Designing an antibody against an actinomycete oxidoreductase

The target is an NAD(P)-dependent oxidoreductase of the SDR family from Actinomycetes, possibly just one domain of it. The binder is an antibody Fv with a heavy chain (HC) and a light chain (LC).

Target sequence: MRLAGRSVLVTGATGGIGGAITHDLARRGCAVIVTGRRQTHVTRLVTELGPPARGLVADLTKPEEIRDLLASADPVDVLVANAGS

Starting binder: VH: EVQLVESGGGLIQPGGSLRLSCSASEFNSDDYYYTWVRQAPGKGLEWVSIIFWKGYAYYADSVKGRFSISRDDSRNTLYLQMNSLRAEDTAVYYCARHEYEYDDDEDVTTSAIWGQGTMVTVSS VL: QSALTQPPSASGSPGQSVTISCTGTRSYNINYDDVSWYQQHPGKAPKLIISENNKRPSGVPARFSGSKSGNRASLTVSGLQTEDEADYYCSSFSLLKNIPVFGTGTKVTVL

This is the structural model for those sequences.
Amino acid sequence: MRLAGRSVLVTGATGGIGGAITHDLARRGCAVIVTGRRQTHVTRLVTELGPPARGLVADLTKPEEIRDLLASADPVDVLVANAGS
Amino acid sequence: EVQLVESGGGLIQPGGSLRLSCSASEFNSDDYYYTWVRQAPGKGLEWVSIIFWKGYAYYADSVKGRFSISRDDSRNTLYLQMNSLRAEDTAVYYCARHEYEYDDDEDVTTSAIWGQGTMVTVSS
Amino acid sequence: QSALTQPPSASGSPGQSVTISCTGTRSYNINYDDVSWYQQHPGKAPKLIISENNKRPSGVPARFSGSKSGNRASLTVSGLQTEDEADYYCSSFSLLKNIPVFGTGTKVTVL
Repeated sequence: MRLAGRSVLVTGATGGIGGAITHDLARRGCAVIVTGRRQTHVTRLVTELGPPARGLVADLTKPEEIRDLLASADPVDVLVANAGS
Repeated sequence: EVQLVESGGGLIQPGGSLRLSCSASEFNSDDYYYTWVRQAPGKGLEWVSIIFWKGYAYYADSVKGRFSISRDDSRNTLYLQMNSLRAEDTAVYYCARHEYEYDDDEDVTTSAIWGQGTMVTVSS
Repeated sequence: QSALTQPPSASGSPGQSVTISCTGTRSYNINYDDVSWYQQHPGKAPKLIISENNKRPSGVPARFSGSKSGNRASLTVSGLQTEDEADYYCSSFSLLKNIPVFGTGTKVTVL
């Protein structure tokens, strides 16, 4: 599967494994959308990746925030579910 | 004690250029990002530019293509190159250092340190 | 660039409480963004008084408190003192745009 130019949403992106995944996707030319529970951690990762990376803050244990996350993250090509830390 | 000191302001004619400097005693850390913020006389705060620790920079629409932010880690200095200056660029220009908050400890607070500002007047 | 919306002024007598609102606009929604508050006395640089919605940096008096719910943040100054007369700005970092924004500012007058 060719990933360059794809929009990829990564959940749990601020953890160690999530961070490695997002950096690899960005290196491959993906438009990465990173998520995490805490804005300061998400901001750090987004600014490490640089444009066109974006961030969304959500608590994935709350169904309404999951719904809002999916509505806010324009259509994505790929979802990487890496929440767990 | 950490201080930010701006310099390079002054009186300039429209179309001219100025380079502002912001010196810091503790500059070269991946824990910080820097902004330029301006305040026209009698007006509110307006952000101008931001530079993140990896060097990515963003600008307000009103200054895109005219202003350039940069940093020189060896000199502990942040710069704002301002070209094609206009009367509406007249303002006090502040630099500020902002800290990424990494720690979940409730007792740890983030910081933002501001300089005292340098005045730029663009007048014919 | 759009600013966060604040009332242009607020006032109170010494010892009273004043609450200042900060509301995201259609262009700059703050539902999932942290809000900071700055105090600025005339001729002085802004000073951070609240970060991360409700945290007080070292040296900020306990009479300053902040809160946030959804698209609206508030700064409360309880036990108002004459030195609290200043301009107050909310600020947020927009994760969707990777830029900071400021509120329109509120002048607090101590009567």

The site centres on the target's helix from Q39 to L49, with adjoining loops, a strand from G55 to V57, and a second helix bearing E64, E65 and D68. Numbering runs sequentially along each chain, and residues without an HC or LC label belong to the target.

All structures and outcomes here are a model's predictions, plausible but unverified by experiment. The model cannot place the starting binder reliably, so its residues have no dependable contacts.

Problem: Is the variant with HC Y100S in CDR-H3 and LC L95Y in CDR-L3 predicted to bind more strongly than the starting design?

Solution: No, more weakly. One loop loses a ring and the other gains one, but the binding position remains uncertain, so contacts offer no explanation.

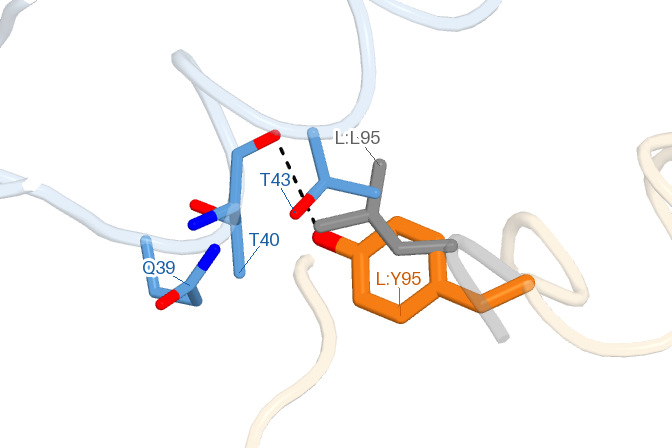
LC L95Y near target Q39, T40 and T43, with the old binder overlaid on the new pose (old side chain gray, new one orange, target residues blue). The close-ups each come from a single predicted structure, whose polar contacts are dashed; the description keeps to bonds found in a majority of the models.

Problem: Should HC K54I in CDR-H2, together with LC F93Y in CDR-L3, be avoided?

Solution: Yes, predicted binding drops. The pair removes a positive charge and adds a hydroxyl to a ring, and the binder still does not settle.

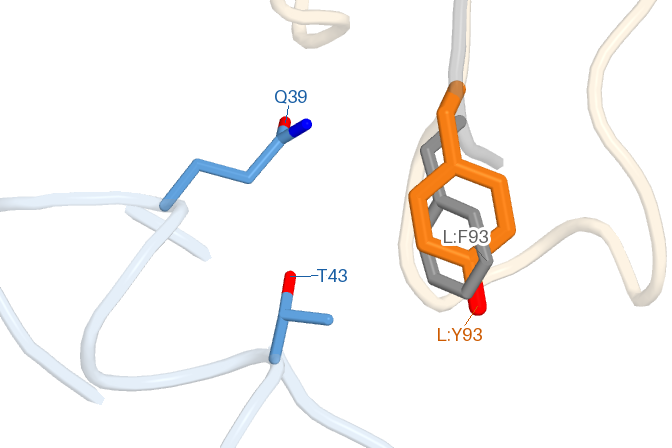
LC F93Y beside target Q39 and T43.

Problem: Should we expect HC Y56S in CDR-H2, with HC D103Y in CDR-H3, to bind worse than the starting design?

Solution: Yes, it is predicted to be worse. In effect a tyrosine moves between loops and an acid is lost, with no dependable pose to interpret.

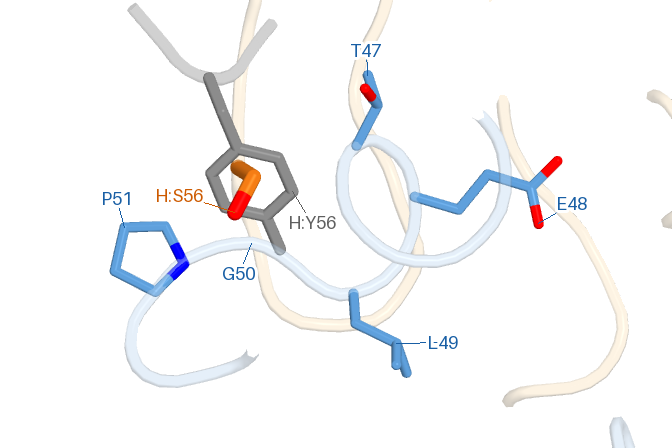
HC Y56S beside the target stretch from T47 to P51.

Problem: Would LC D34K, a charge reversal in CDR-L1, strengthen the grip on the target?

Solution: No, the modelled grip weakens. This lone mutation suggests that aspartate suits the position better than lysine, though no contacts show why.

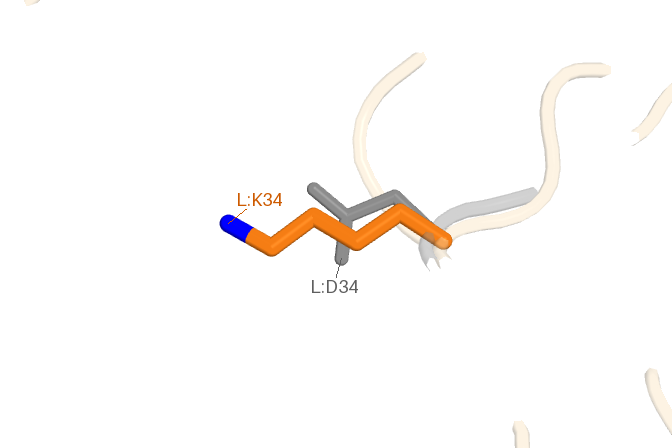
LC D34K, with the old binder overlaid on the new pose and no target residue near enough to draw.

Problem: Is the HC Y102F variant, altered in CDR-H3, a stronger binder than the starting design?

Solution: No, it is predicted to be weaker. Only a hydroxyl is removed, and the placement is too uncertain to reveal its role.

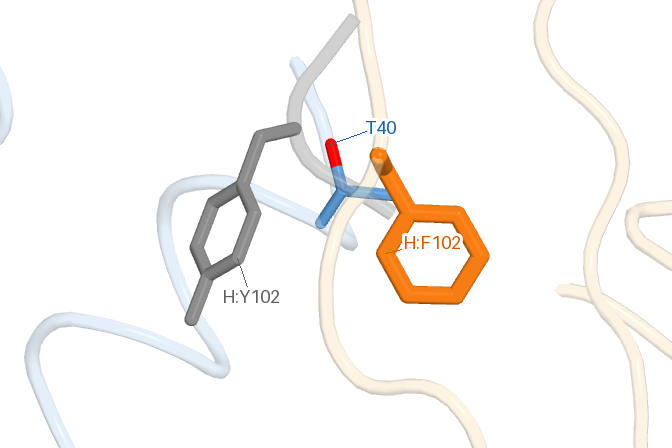
HC Y102F near target T40, with the old binder overlaid on the new pose.

Problem: Should we steer clear of HC Y58D in CDR-H2 combined with LC Y32N in CDR-L1?

Solution: Yes, computed binding falls. Both rings give way to small polar groups, and no reliable pose emerges to apportion the loss.

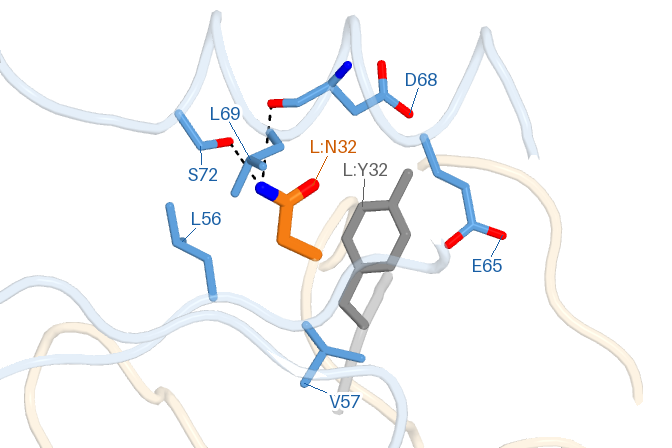
LC Y32N near target L56, V57, E65 and D68.

Problem: Is HC Y56H, paired with LC D34Q, likely to bind worse than the starting design?

Solution: Yes, worse in the prediction. Both positions now have a second unfavorable result, although the pairing and the unresolved pose leave the cause open.

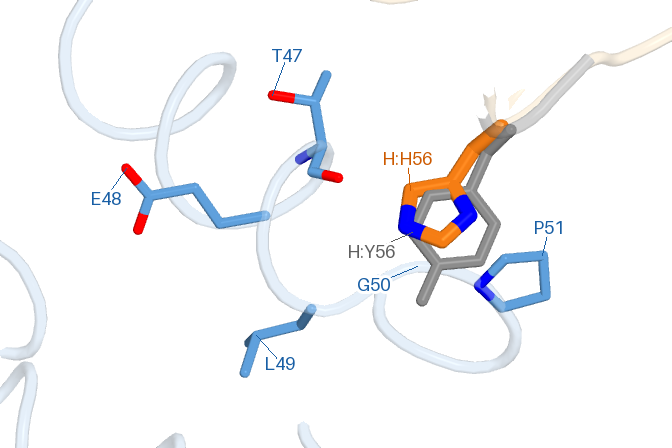
HC Y56H beside target residues T47 through P51.

Problem: Would HC D30Y in CDR-H1, along with LC F93Y, tighten the binder's hold?

Solution: No, the predicted hold loosens, again without a trustworthy placement. LC F93Y appears in two losing pairs but never alone, so its own effect is unknown.

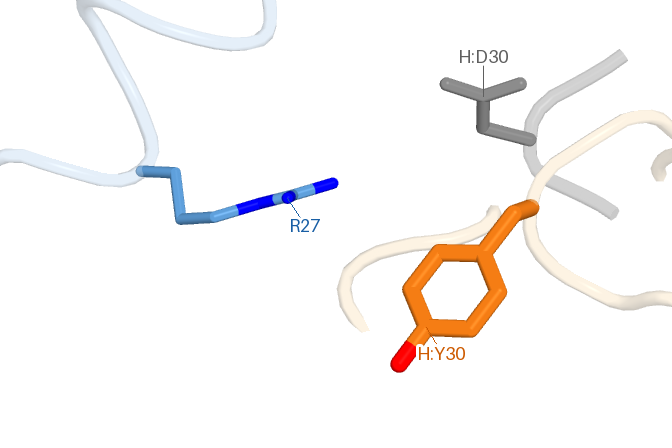
HC D30Y near target R27, with the old binder overlaid on the new pose.

Problem: Is the variant with HC E101L in CDR-H3 and LC L96K in CDR-L3 a stronger binder than the starting design?

Solution: Yes, it is predicted to be stronger, and both mutations are carried forward. A credible pose appears. HC L101 rests against target R38, makes a backbone-mediated hydrogen bond with T40, and bonds backbone to backbone with H41. LC K96 has no lasting contact. Leucine may fit along the arginine's hydrocarbon stem and let the loop approach, but neither mutation is tested alone.

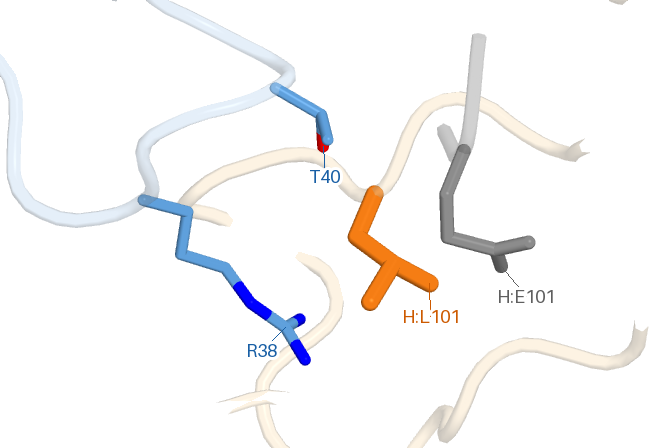
HC E101L beside target R38 and T40.

Problem: HC Y102 now packs against target H41 and R44, hydrogen-bonds to R44, and has a backbone-mediated bond with R38. LC N31 in CDR-L1 has no stable partner. Should HC Y102S with LC N31R be avoided?

Solution: No, the pair boosts predicted binding and joins the best design so far. HC S102 only grazes R44, while LC R31 forms a salt bridge with target D68, which also gains a hydrogen bond from LC Y32. HC W53 leaves R44, and HC D30 and HC D31 form salt bridges with it. Better charge pairing plausibly outweighs the lost packing.

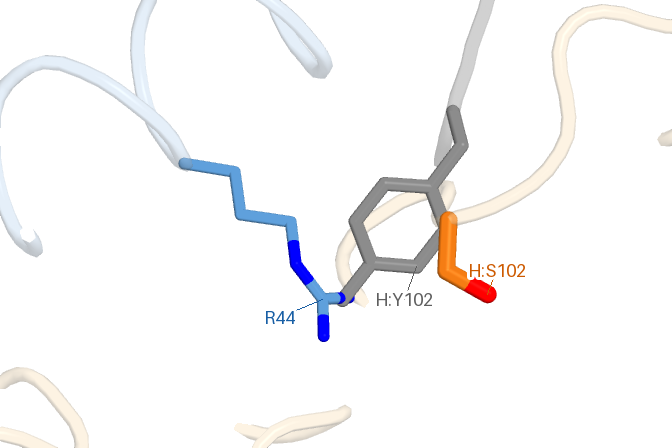
HC Y102S near target R44, with the old binder overlaid on the new pose.

Problem: LC D34 lies against target Q39 and shares a backbone-mediated hydrogen bond with it. Should LC D34S bind worse than the best design so far?

Solution: Yes, far worse in the prediction, and the pose becomes unreliable. With serine, lysine and, in a pair, glutamine all faring poorly, aspartate's particular size and charge may be what seats this loop at Q39.

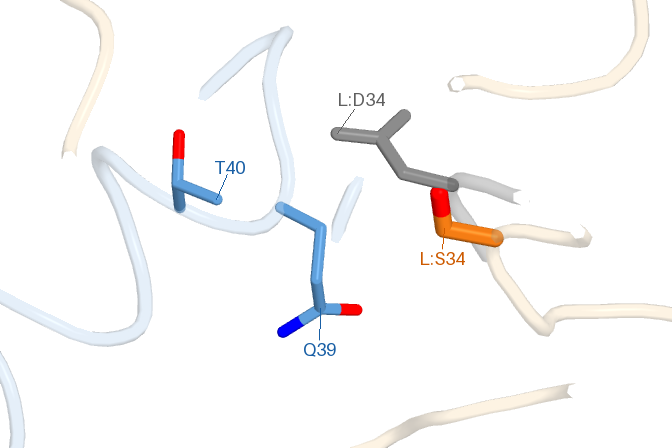
LC D34S beside target Q39 and T40.

Problem: HC D30 has a salt bridge and a backbone-mediated hydrogen bond with target R44, while HC E99 only brushes T40. Would HC D30W with HC E99Y strengthen the grip?

Solution: No, the computed grip weakens. HC W30 keeps the hydrogen bond but cannot form the salt bridge, and HC Y99 still only brushes T40. Losing a negative partner for R44 is a likely cost, though both mutations could contribute.

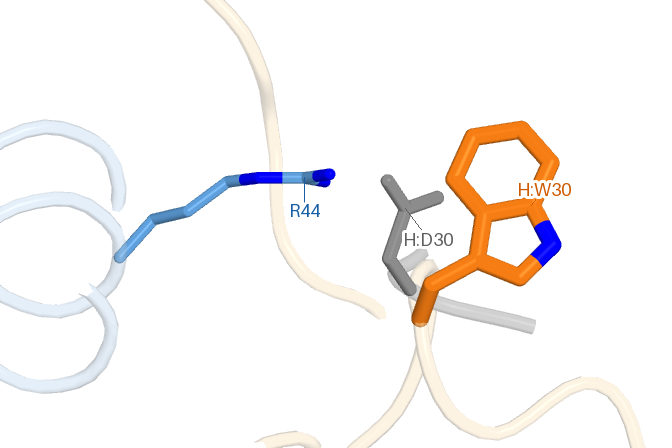
HC D30W beside target R44.

Problem: HC S102 scarcely reaches target R44, and LC D33 scarcely reaches Q39. Is the HC S102Y, LC D33E variant a stronger binder than the best design so far?

Solution: No, it is predicted to be equivalent and is not kept. The restored tyrosine packs against H41 and R44, with a backbone-mediated bond to H41, and HC Y56 gains contact with target L49. LC E33 stays marginal. Extra contacts need not improve a design, and HC position 102 seems to tolerate either serine or tyrosine.

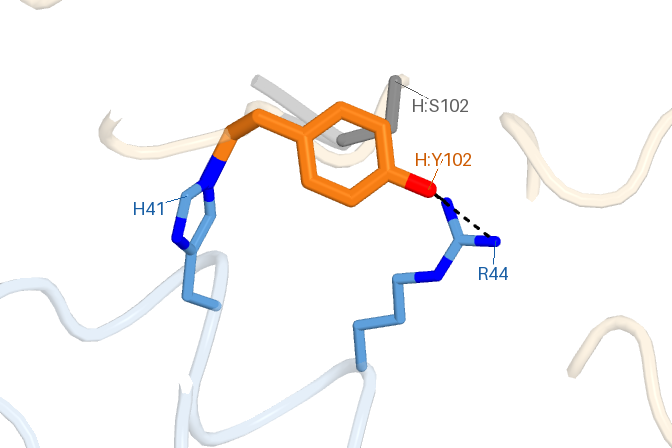
HC S102Y beside target H41 and R44.

Problem: HC E106 makes glancing contact with target R38, and LC L95 leans on T43. Should HC E106L with LC L95V be avoided?

Solution: Yes, predicted binding drops steeply, and the model can no longer place the binder. Valine may be too short to pack well on the helix, and removing an acid near R38 may also hurt.

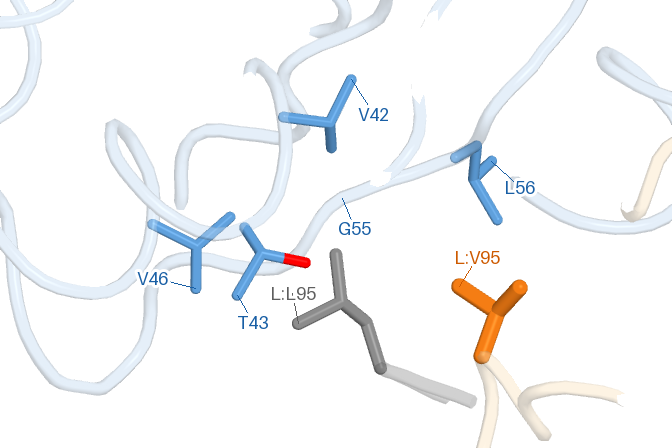
LC L95V near target V42, T43, V46 and G55.

Problem: LC Y32 packs on target D68 and hydrogen-bonds to it, while LC F93 has a backbone-mediated bond with Q39. Should we expect LC Y32F with LC F93I to bind worse than the best design so far?

Solution: Yes, much worse by prediction, with no dependable pose left. Phenylalanine lacks the hydroxyl that could bond to D68, and branched isoleucine may disturb the loop near Q39. Either could be responsible.

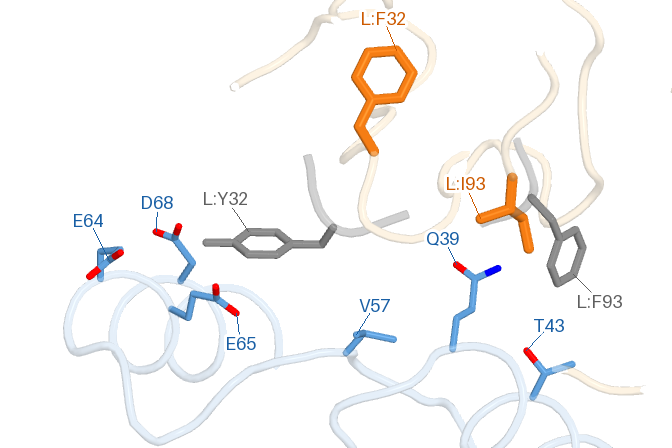
LC F93I and LC Y32F near target Q39, T43, E65 and D68, with the variant overlaid on the earlier design's pose.

Problem: Would LC Y32I alone, replacing the tyrosine that packs on and bonds to target D68, strengthen the grip?

Solution: No, the modelled grip weakens greatly and the pose is lost. This isolates the position. Together with the asparagine and phenylalanine pairs, it suggests that the acidic patch favors both the ring's reach and its hydroxyl.

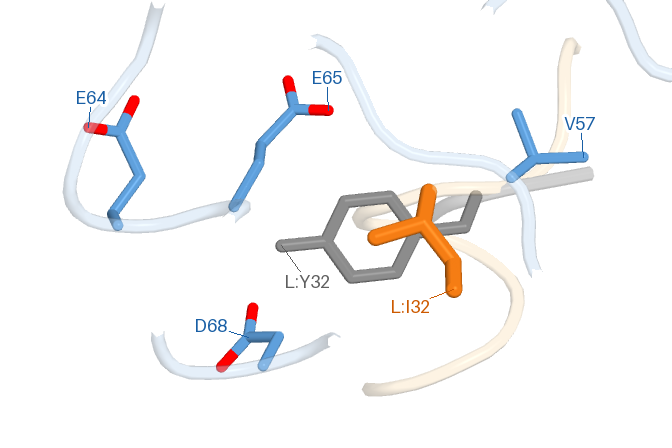
LC Y32I near target V57, E64, E65 and D68.

Problem: LC N98 in CDR-L3 has no consistent contact with the target. Is the LC N98F variant a stronger binder than the best design so far?

Solution: Yes, it is predicted to be far stronger, and it is carried forward. LC F98 packs against target V46 and T47, and LC F93 gains packing on Q39. The ring probably covers nonpolar helix surface that the small, polar asparagine leaves unused.

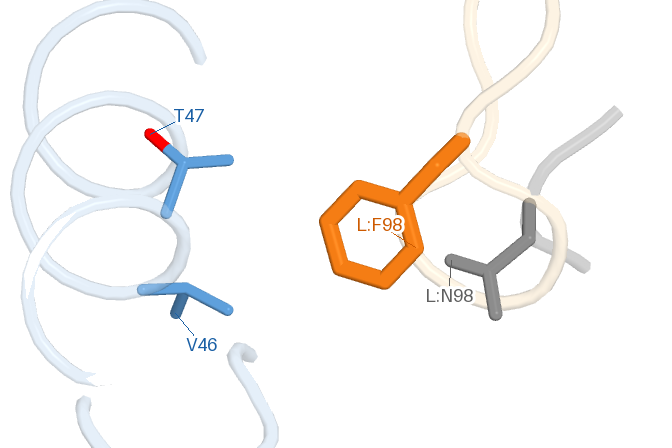
LC N98F beside target V46 and T47.

Problem: LC Y32 now packs on target E65 and D68 and hydrogen-bonds to D68. LC F93 packs on Q39 and T43, with its backbone-mediated bond to Q39. Should LC Y32I with LC F93L be avoided?

Solution: Yes, computed binding falls sharply. LC I32 still touches D68 but loses the hydrogen bond and E65. LC L93 keeps its bond but loses the packing. Aliphatic side chains seem poor substitutes here, though only LC Y32I has been tested alone.

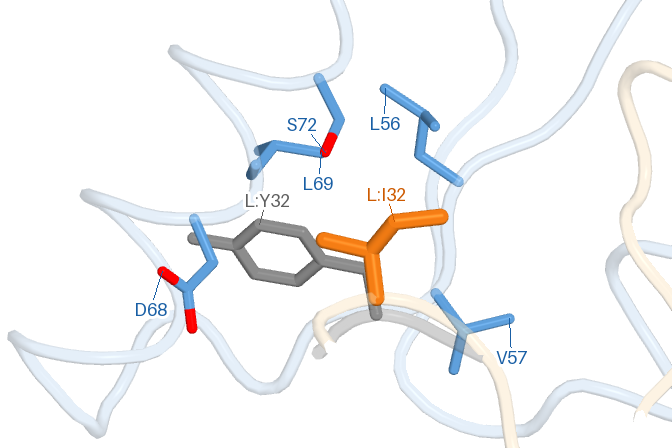
LC Y32I near target L56, V57 and D68, with the old binder overlaid on the new pose.

The best design overall carries HC E101L, HC Y102S, LC N31R, LC L96K and LC N98F. It is predicted to bind far better than the start, with moderate confidence in its interface.

Final binder: VH: EVQLVESGGGLIQPGGSLRLSCSASEFNSDDYYYTWVRQAPGKGLEWVSIIFWKGYAYYADSVKGRFSISRDDSRNTLYLQMNSLRAEDTAVYYCARHEYLSDDDEDVTTSAIWGQGTMVTVSS VL: QSALTQPPSASGSPGQSVTISCTGTRSYNIRYDDVSWYQQHPGKAPKLIISENNKRPSGVPARFSGSKSGNRASLTVSGLQTEDEADYYCSSFSLKKFIPVFGTGTKVTVL

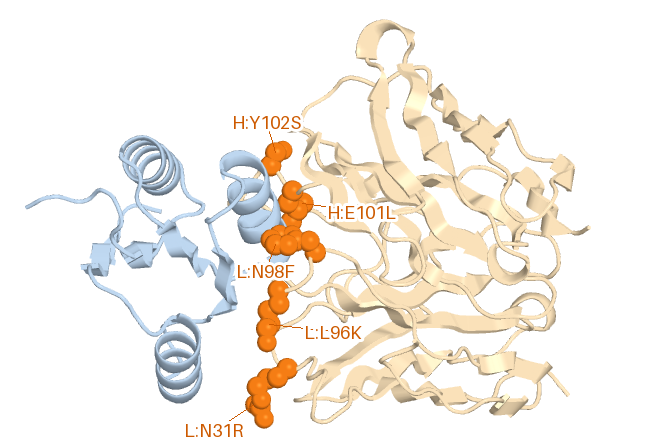
The final complex, with the target pale blue, the binder pale orange and the mutated side chains as orange spheres.

What does this target want? The predictions favor nonpolar and aromatic side chains along its central helix: LC F98 on V46 and T47, LC L95 on V42 and T43, and LC F93 on Q39 and T43. HC F52, HC Y56 and HC Y100 extend that cover, and HC L101 sits against T40.

Around this core they favor acids facing the arginines, with HC D30 and HC D31 at R44 and LC E52 at R38, where nearby LC K55 may be a repulsive liability. They also favor aspartate at LC 34 against Q39, and tyrosine at LC 32 to bond with D68. The salt bridge from LC R31 is not evident in the final interface, so its role is less certain.

The predictions argue most clearly against replacing LC Y32 or LC D34. On the weaker evidence of paired mutations, they also discourage shortening LC L95, removing the ring of LC F93, or trading the acids near R38 and R44 for hydrophobic bulk.